The target was the Na+-translocating membrane potential-generating system MpsC domain-containing protein from Thermoactinomycetaceae.

Target sequence: MPAMSKGACEAKVCELFTKYHKDMVGRGTKHVRTMLSDELLLIEQDGVLTKEEQNILRFDENGRLIKDIRRRLFEAYRNRLEKEIEQVIGGTITFLAFDIQPVNEKIRVIYSVERLG

Starting minibinder: MDEDFELLEKLAKEYVKLKTKEDRKKYVAEKMEAFQKIFSGKDKDEVFEVAEIFRKVREKRKR

Computed backbone of the complex, before any changes:
């Protein structure tokens, strides 16, 4: 099956991240932006913290606890999410980094892309 | 900042030579701290520069 357009892929990946975030933490995010190139897939999620996490941040220097919790949550769904992403873009991806910025309430995920393997 | 991008370019040069997804996953796992550090705390424009590094490295490999 041929890959969708770049914009369609980006939109569908945004839907996937919103769905998984809601499934994982009980609410969606404020904004999800996906940027797909021939080499990289970048997903940026804003407004990611729950009320509980916002409260914990007051006592969690540099957001270390929040970072650990979110990394563990992401790991629990990563394989399923990545398979769905690969179906959308028609290629394979390899996880590179998970960057969470608790003070900015932002999560960024970066993959490398190998399309049409 | 320049140090992170220089390190990323070195990693990307090794990365694009790997032919299987499993080799690429193993490489990223071995270099996980480096990849994580490179992307940590970057703004959007800086992450777009990362995409250009991968593109440039892949273009050179096509020779």

All structures and binding outcomes described here were predicted by computer, and none was measured.

## Candidate 1

The binder substitutions p.Val28Met, p.Phe39Tyr and p.Phe54Trp enlarged side chains that lay against target Leu96. Phe39 also touched the target's Ala97 and Ile110, and Phe54 its Glu39 and Leu40.

Predicted binding was weaker, so the starting design remained the baseline, the best design so far. The candidate could not be placed reliably on the target. Crowding around Leu96 was possible, but no contacts were available to confirm it.

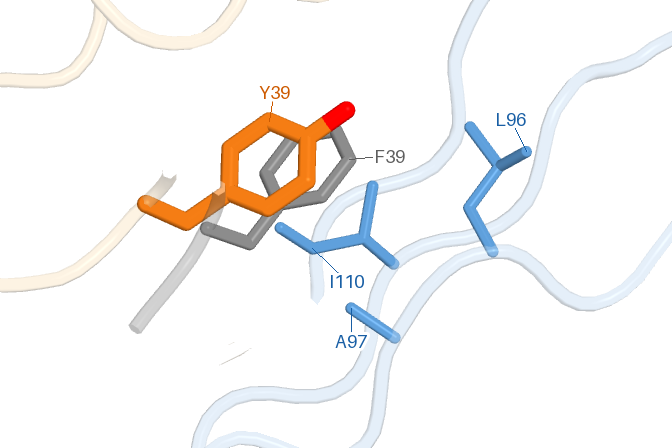
The p.Phe39Tyr substitution, with the old side chain in gray, the new one in orange, and target Leu96, Ala97 and Ile110 in blue. Throughout, dashed lines are the polar contacts of just the one model drawn; some don't hold up in repeat predictions, and the text doesn't count them.

## Candidate 2

In the binder's third helix, p.Phe54Ile was paired with p.Arg58Tyr. Both original residues touched target Glu39, and Phe54 also reached Leu40 and Leu96.

The modelled interface deteriorated, and the pair was dropped. Tyr58 still met Glu39, but Ile54 found no lasting partner. The binder shifted, losing packing between its Tyr15 and target Ser112 and between its Val47 and target Arg108. Removing the phenyl ring may have loosened the helix's seating in this background.

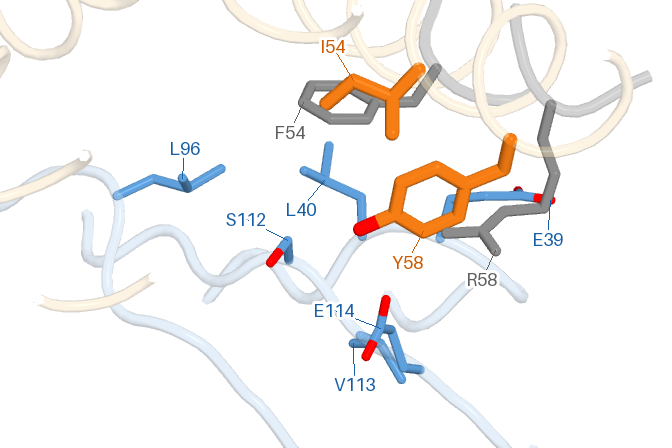
The p.Arg58Tyr and p.Phe54Ile substitutions, with target residues including Glu39, Leu40 and Leu96.

## Candidate 3

This candidate combined p.Val28Leu, p.Lys42Leu and p.Arg58Tyr. In the baseline, Val28 rested on target Leu96, the Lys42 backbone hydrogen-bonded to target Arg108, and Arg58 lay against target Glu39.

The calculation strongly disfavored the combination. No dependable bound arrangement emerged, so the loss could not be traced to a particular contact.

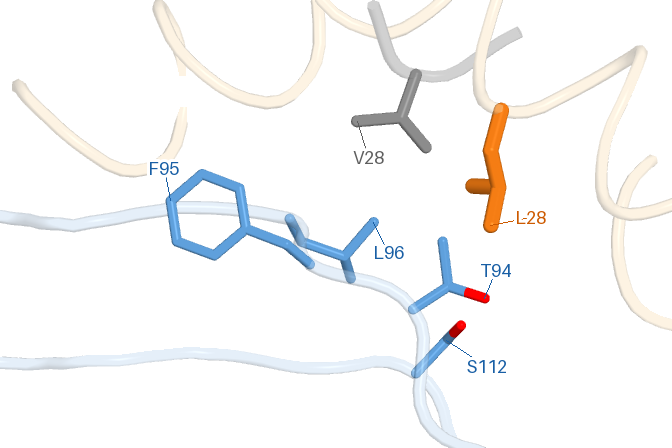
The p.Val28Leu substitution beside target Thr94, Phe95, Leu96 and Ser112.

## Candidate 4

The substitutions p.Val28Tyr and p.Arg58Tyr replaced side chains touching target Leu96 and Glu39, respectively, while p.Gly41Ser altered a loop residue whose backbone bonded to target Asp99.

Predicted affinity was much lower, and the binder's position was uncertain. A tyrosine ring may have fitted poorly where compact valine had sat, although either accompanying change could have contributed.

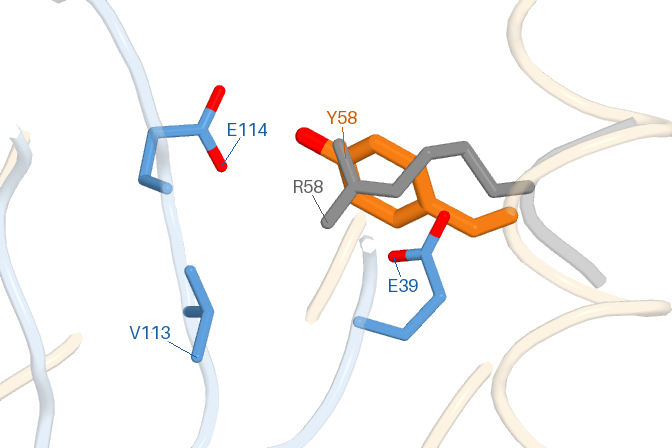
The p.Arg58Tyr substitution overlaid on the baseline pose, near target Glu39, Val113 and Glu114.

## Candidate 5

Aromatic rings gave way to aliphatic chains in p.Phe39Met, p.Phe48Leu and p.Phe54Leu. Phe39 had covered target Leu96, Ala97 and Ile110; Phe48, target Met35; and Phe54, target Glu39, Leu40 and Leu96.

The modelled interaction became weaker, and the baseline stood. No trustworthy complex was obtained. Removing several broad rings together plausibly left too little hydrophobic surface against the target's strands.

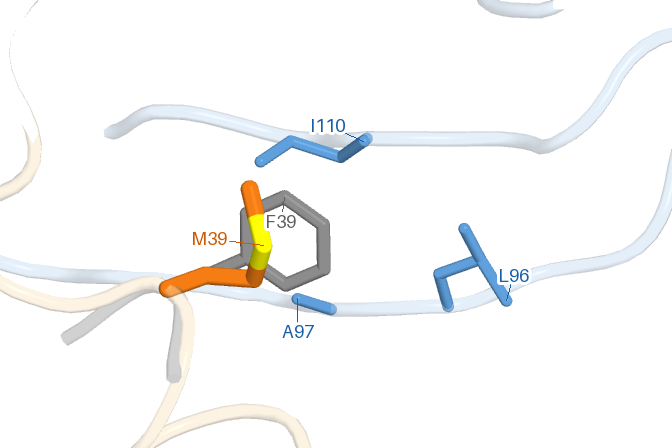
The p.Phe39Met substitution with target Leu96, Ala97 and Ile110.

## Candidate 6

The binder's second helix received p.Lys25Leu and p.Gln36Ala. Lys25 only grazed target Thr94, whereas Gln36 hydrogen-bonded to the backbone of target Phe98.

Predicted binding was far weaker, with no well-defined placement. Alanine cannot reproduce glutamine's side-chain hydrogen bond, which suggested a lost anchor, but its effect was not separated from that of the new leucine.

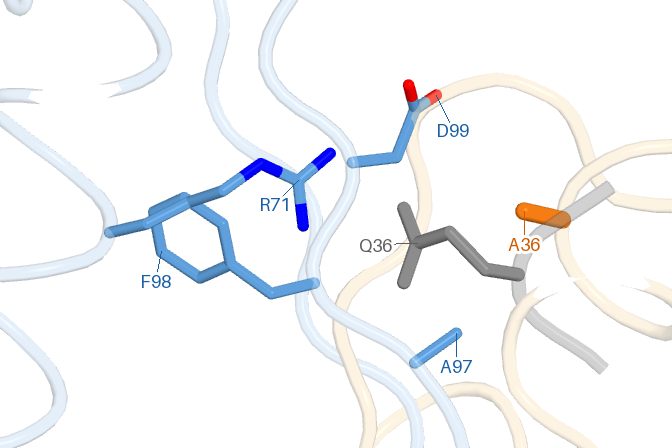
The p.Gln36Ala substitution overlaid on the baseline pose, with target Arg71, Ala97, Phe98 and Asp99.

## Candidate 7

Here p.Val28Thr put a hydroxyl into the side chain touching target Leu96, and p.Lys42Ile changed the loop residue whose backbone bonded to target Arg108.

The pair was disfavored by the calculation. Thr28 exchanged the Leu96 contact for packing against target Thr94 and a hydrogen bond to the Phe95 backbone. Ile42 kept the backbone bond, but binder Gly41 lost its bond to target Asp99, and binder Val47 left Arg108. The new polar contact apparently did not repay these losses.

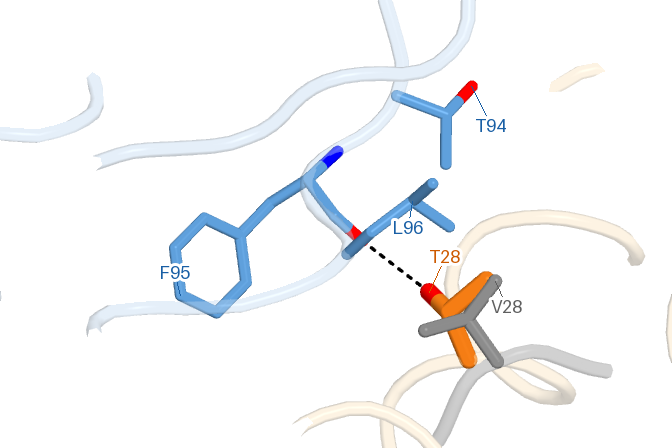
The p.Val28Thr substitution next to target Thr94, Phe95 and Leu96.

## Candidate 8

The next pair was p.Tyr15Phe and p.Phe48Leu. Tyr15, in the binder's first helix, hydrogen-bonded to target Thr94 and Ser112, and Phe48, in the third, touched target Met35.

The modelled interface improved, and both substitutions entered the baseline. Phe15 packed against Thr94 and Ser112 without a hydroxyl, and Leu48 still reached Met35. Binder Arg58 traded its packing against target Glu39 for a hydrogen bond to the backbone of target Val113. A subtle reseating may have helped, though neither substitution could be credited alone.

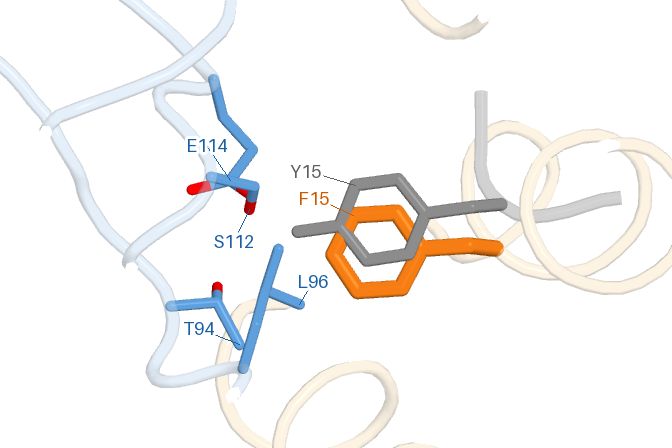
The p.Tyr15Phe substitution among target Thr94, Leu96, Ser112 and Glu114.

## Candidate 9

In this candidate, p.Val28Ile added a carbon beside target Leu96, and p.Lys44Met removed a positive charge lying close to target Arg33.

Predicted affinity fell sharply, and neither change was kept. Ile28 retained Leu96 and Met44 gained packing against target Leu42 and Glu44, while binder Gly41 lost its bond to target Asp99. These modest differences did not readily explain so large a decline.

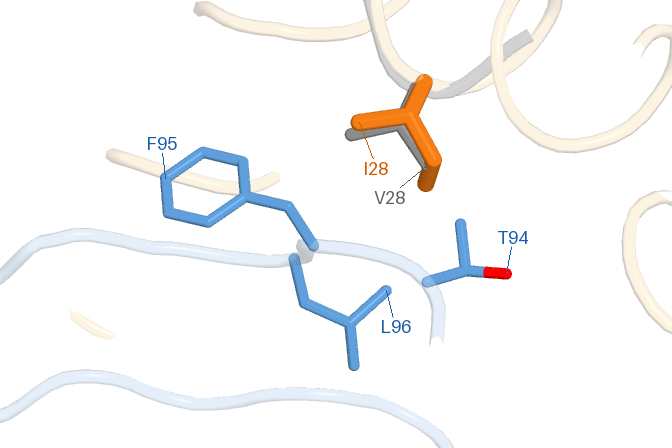
The p.Val28Ile substitution with target Thr94, Phe95 and Leu96.

## Candidate 10

The reversion p.Phe15Tyr came with p.Val50Tyr. Phe15 had rested against target Thr94 and Ser112, and Val50 against target Leu40.

Predicted binding was essentially unchanged, and the baseline was retained. Tyr15 recovered its hydrogen bonds, Tyr50 made no persistent contact, and binder Arg58 gained a salt bridge to target Glu114. Gains and losses may have cancelled, or the hydroxyl at position 15 may have mattered little.

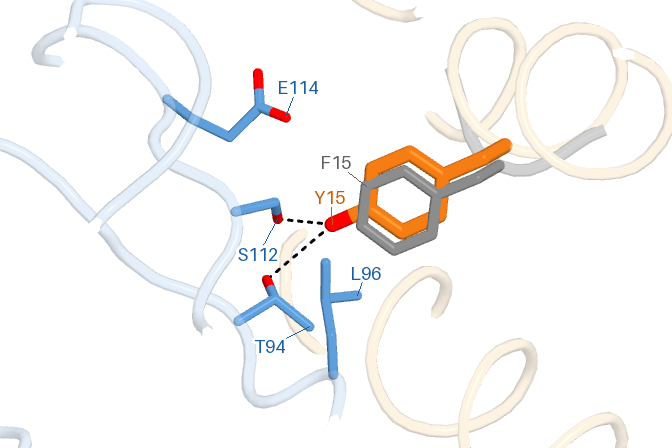
The p.Phe15Tyr substitution near target Thr94, Leu96, Ser112 and Glu114.

## Candidate 11

Along the binder's third helix, p.Val47Tyr added a ring and p.Phe54Ile removed one. Val47 had touched target Leu42 and Arg108, and Phe54 target Glu39, Leu40 and Leu96.

The modelled interaction grew stronger, making this the new baseline. Tyr47 kept valine's partners and extended to target Ile110. Ile54 held Glu39 and Leu40 but not Leu96, and binder Leu48 parted from target Met35. Since p.Phe54Ile had also appeared in the disfavored candidate 2, tyrosine's longer reach was the likelier benefit, although it was never tested alone.

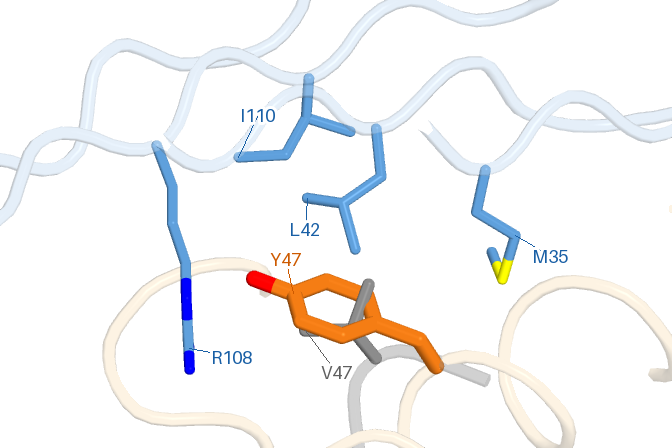
The p.Val47Tyr substitution with target Met35, Leu42, Arg108 and Ile110.

## Candidate 12

A charge reversal, p.Lys25Asp, accompanied p.Val50Phe. Lys25 now sat near the similarly charged target Arg78, and Val50 touched target Leu40.

Predicted binding weakened greatly, and the pair was discarded. The calculation settled on no reliable complex. Aspartate should have relieved the repulsion from Arg78, so suspicion fell, tentatively, on the bulky phenylalanine.

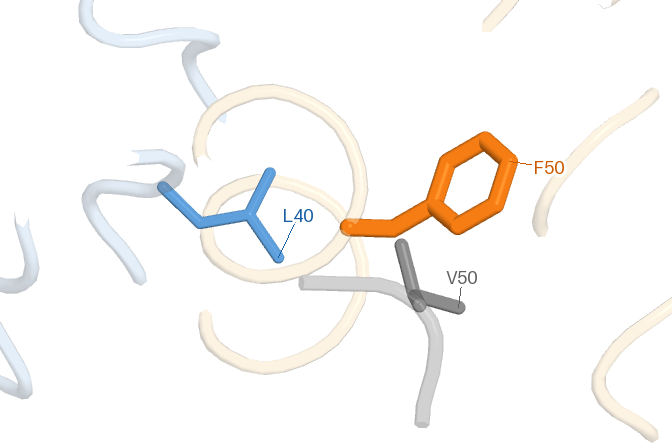
The p.Val50Phe substitution overlaid on the baseline pose, beside target Leu40.

## Candidate 13

This time p.Lys25Asp was combined with p.Met32Gln and p.Gly41Asn. Lys25 lay near target Arg78, Met32 had no consistent partner, and the Gly41 backbone bonded to target Asp99.

Predicted affinity was higher, and all three were carried forward. Asn41 preserved the backbone bond, Gln32 stayed unengaged, and Asp25 acquired its own like-charged neighbor, target Glu82. However, binder Lys21 gained a salt bridge to Glu82 and a hydrogen bond to the backbone of target Ile93, while binder Arg24 settled against target Thr94. The benefit may thus have arisen through neighboring residues. Asp25 was evidently tolerable here, adding to the suspicion of Phe50 in candidate 12.

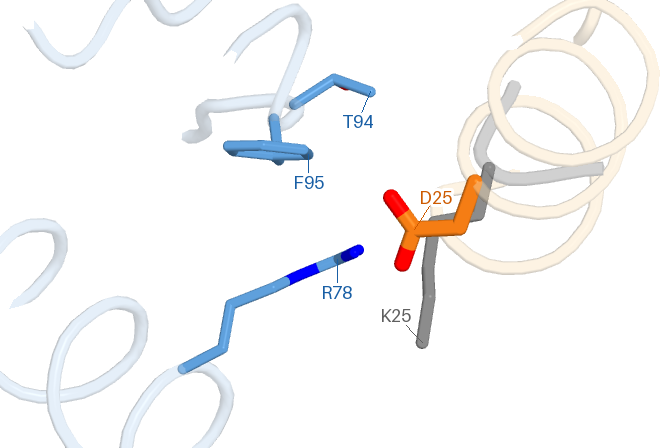
The p.Lys25Asp substitution with target Arg78, Thr94 and Phe95.

## Candidate 14

The substitutions p.Lys31Asn, p.Lys56Glu and p.Lys60Glu replaced binder lysines that had no sustained contact with the target.

The calculation showed no real preference, leaving the baseline in place. The new residues were equally unengaged, which probably explained why a sizable shift in net charge mattered so little.

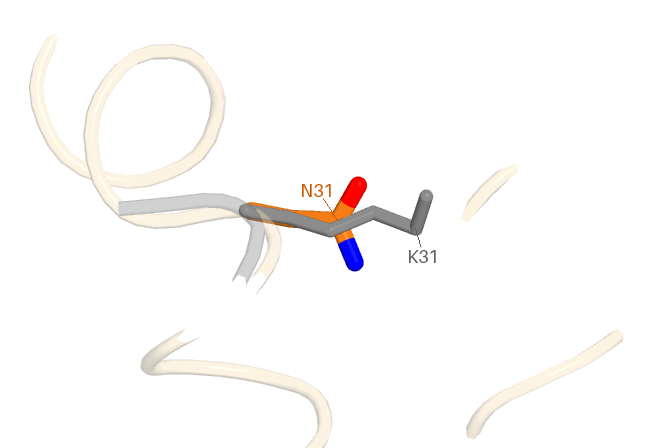
The p.Lys31Asn substitution, with no target residue near enough to be drawn.

## Candidate 15

Here p.Glu9Lys changed a first-helix residue with no stable target partner, and p.Val50Phe again replaced the valine against target Leu40.

The modelled interaction weakened, and neither was adopted. Lys9 remained uninvolved, while Phe50 lay against target Leu96 instead of Leu40. Binder Phe15 moved from target Glu114 to Leu96, and binder Leu48 regained target Met35. Target Glu82 lost both its salt bridge with binder Lys21 and its proximity to binder Asp25. The ring seemed to rearrange the interface at a net cost, despite the added hydrophobic contacts.

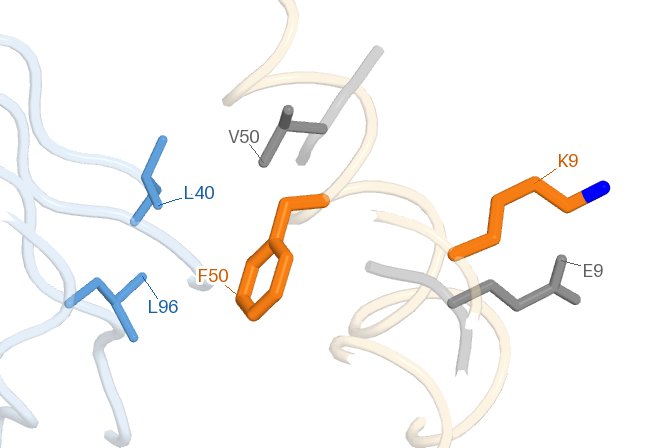
The p.Val50Phe and p.Glu9Lys substitutions, with target Leu40 and Leu96.

## Candidate 16

This candidate joined p.Phe15Ile, p.Ser40Asn and p.Tyr47Asn. Phe15 had touched target Thr94, Ser112 and Glu114; Ser40, in the loop, target Asp99; and Tyr47, target Leu42, Arg108 and Ile110.

The modelled interface deteriorated severely. The binder adopted a different orientation, in which Asn40 hydrogen-bonded to Asp99 but neither Ile15 nor Asn47 held on to the target. Losing both aromatic rings probably removed supports that a hydrogen bond could not replace.

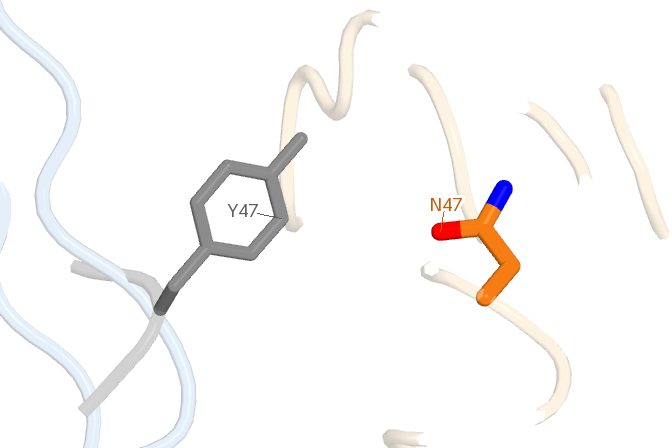
The p.Tyr47Asn substitution, with the baseline binder overlaid on the new pose and no target residue close enough to show.

## Candidate 17

The substitutions were p.Arg24Ser, p.Val28Phe and p.Arg58Trp. Val28 touched target Leu96, and both arginines now formed salt bridges with target Glu114. Arg24 also hydrogen-bonded to target Thr94, and Arg58 to target Ser112 and the backbones of Asp38 and Val113.

The set was heavily disfavored by the calculation and yielded no credible bound structure. Neither serine nor tryptophan could supply arginine's charge, so the polar network was probably disrupted, and Phe28 may have added crowding.

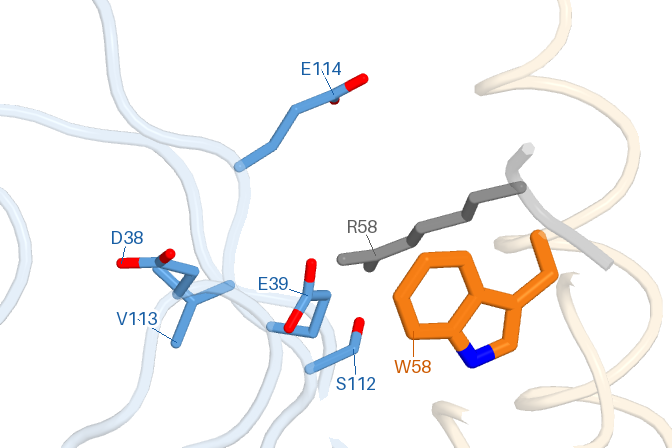
The p.Arg58Trp substitution with target Asp38, Glu39, Ser112, Val113 and Glu114.

## What the predictions favored

Candidate 13 was the best design overall, with a confidently modelled interface and far stronger predicted binding than the start. It carried p.Tyr15Phe, p.Lys25Asp, p.Met32Gln, p.Gly41Asn, p.Val47Tyr, p.Phe48Leu and p.Phe54Ile.

Final sequence: MDEDFELLEKLAKEFVKLKTKEDRDKYVAEKQEAFQKIFSNKDKDEYLEVAEIIRKVREKRKR

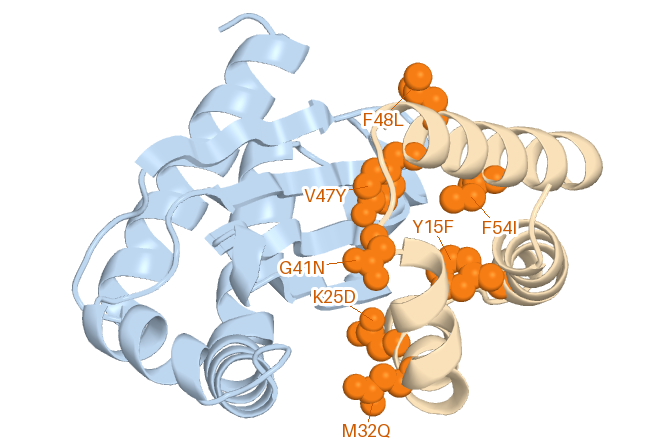
The final complex, with the target in pale blue, the binder in pale orange, and side chains differing from the start as orange spheres.

Because substitutions always came in groups, preferences at single positions remained inferences. The predictions favored well-fitted hydrophobic cover over the target's strands: binder Val28, Phe35 and Phe39 on target Leu96, and binder Val50 and Ile54 on target Leu40. Aromatic rings suited binder position 47, where tyrosine spanned target Leu42, Arg108 and Ile110, and position 15, beside target Thr94 and Ser112.

Around this core, they favored positive side chains facing target acids: binder Lys21 with Glu82 and Glu86, and binder Arg24 and Arg58 with Glu114. They also favored keeping the hydrogen bonds from binder Gln36 to the target's Phe98 backbone, and from the binder's loop backbone at positions 41 and 42 to target Asp99 and Arg108.

The changes to avoid, by these predictions, were replacing Val28, which was disfavored in every combination tried, placing phenylalanine at position 50, stripping several aromatic rings at once, and removing Gln36 or the arginines at positions 24 and 58.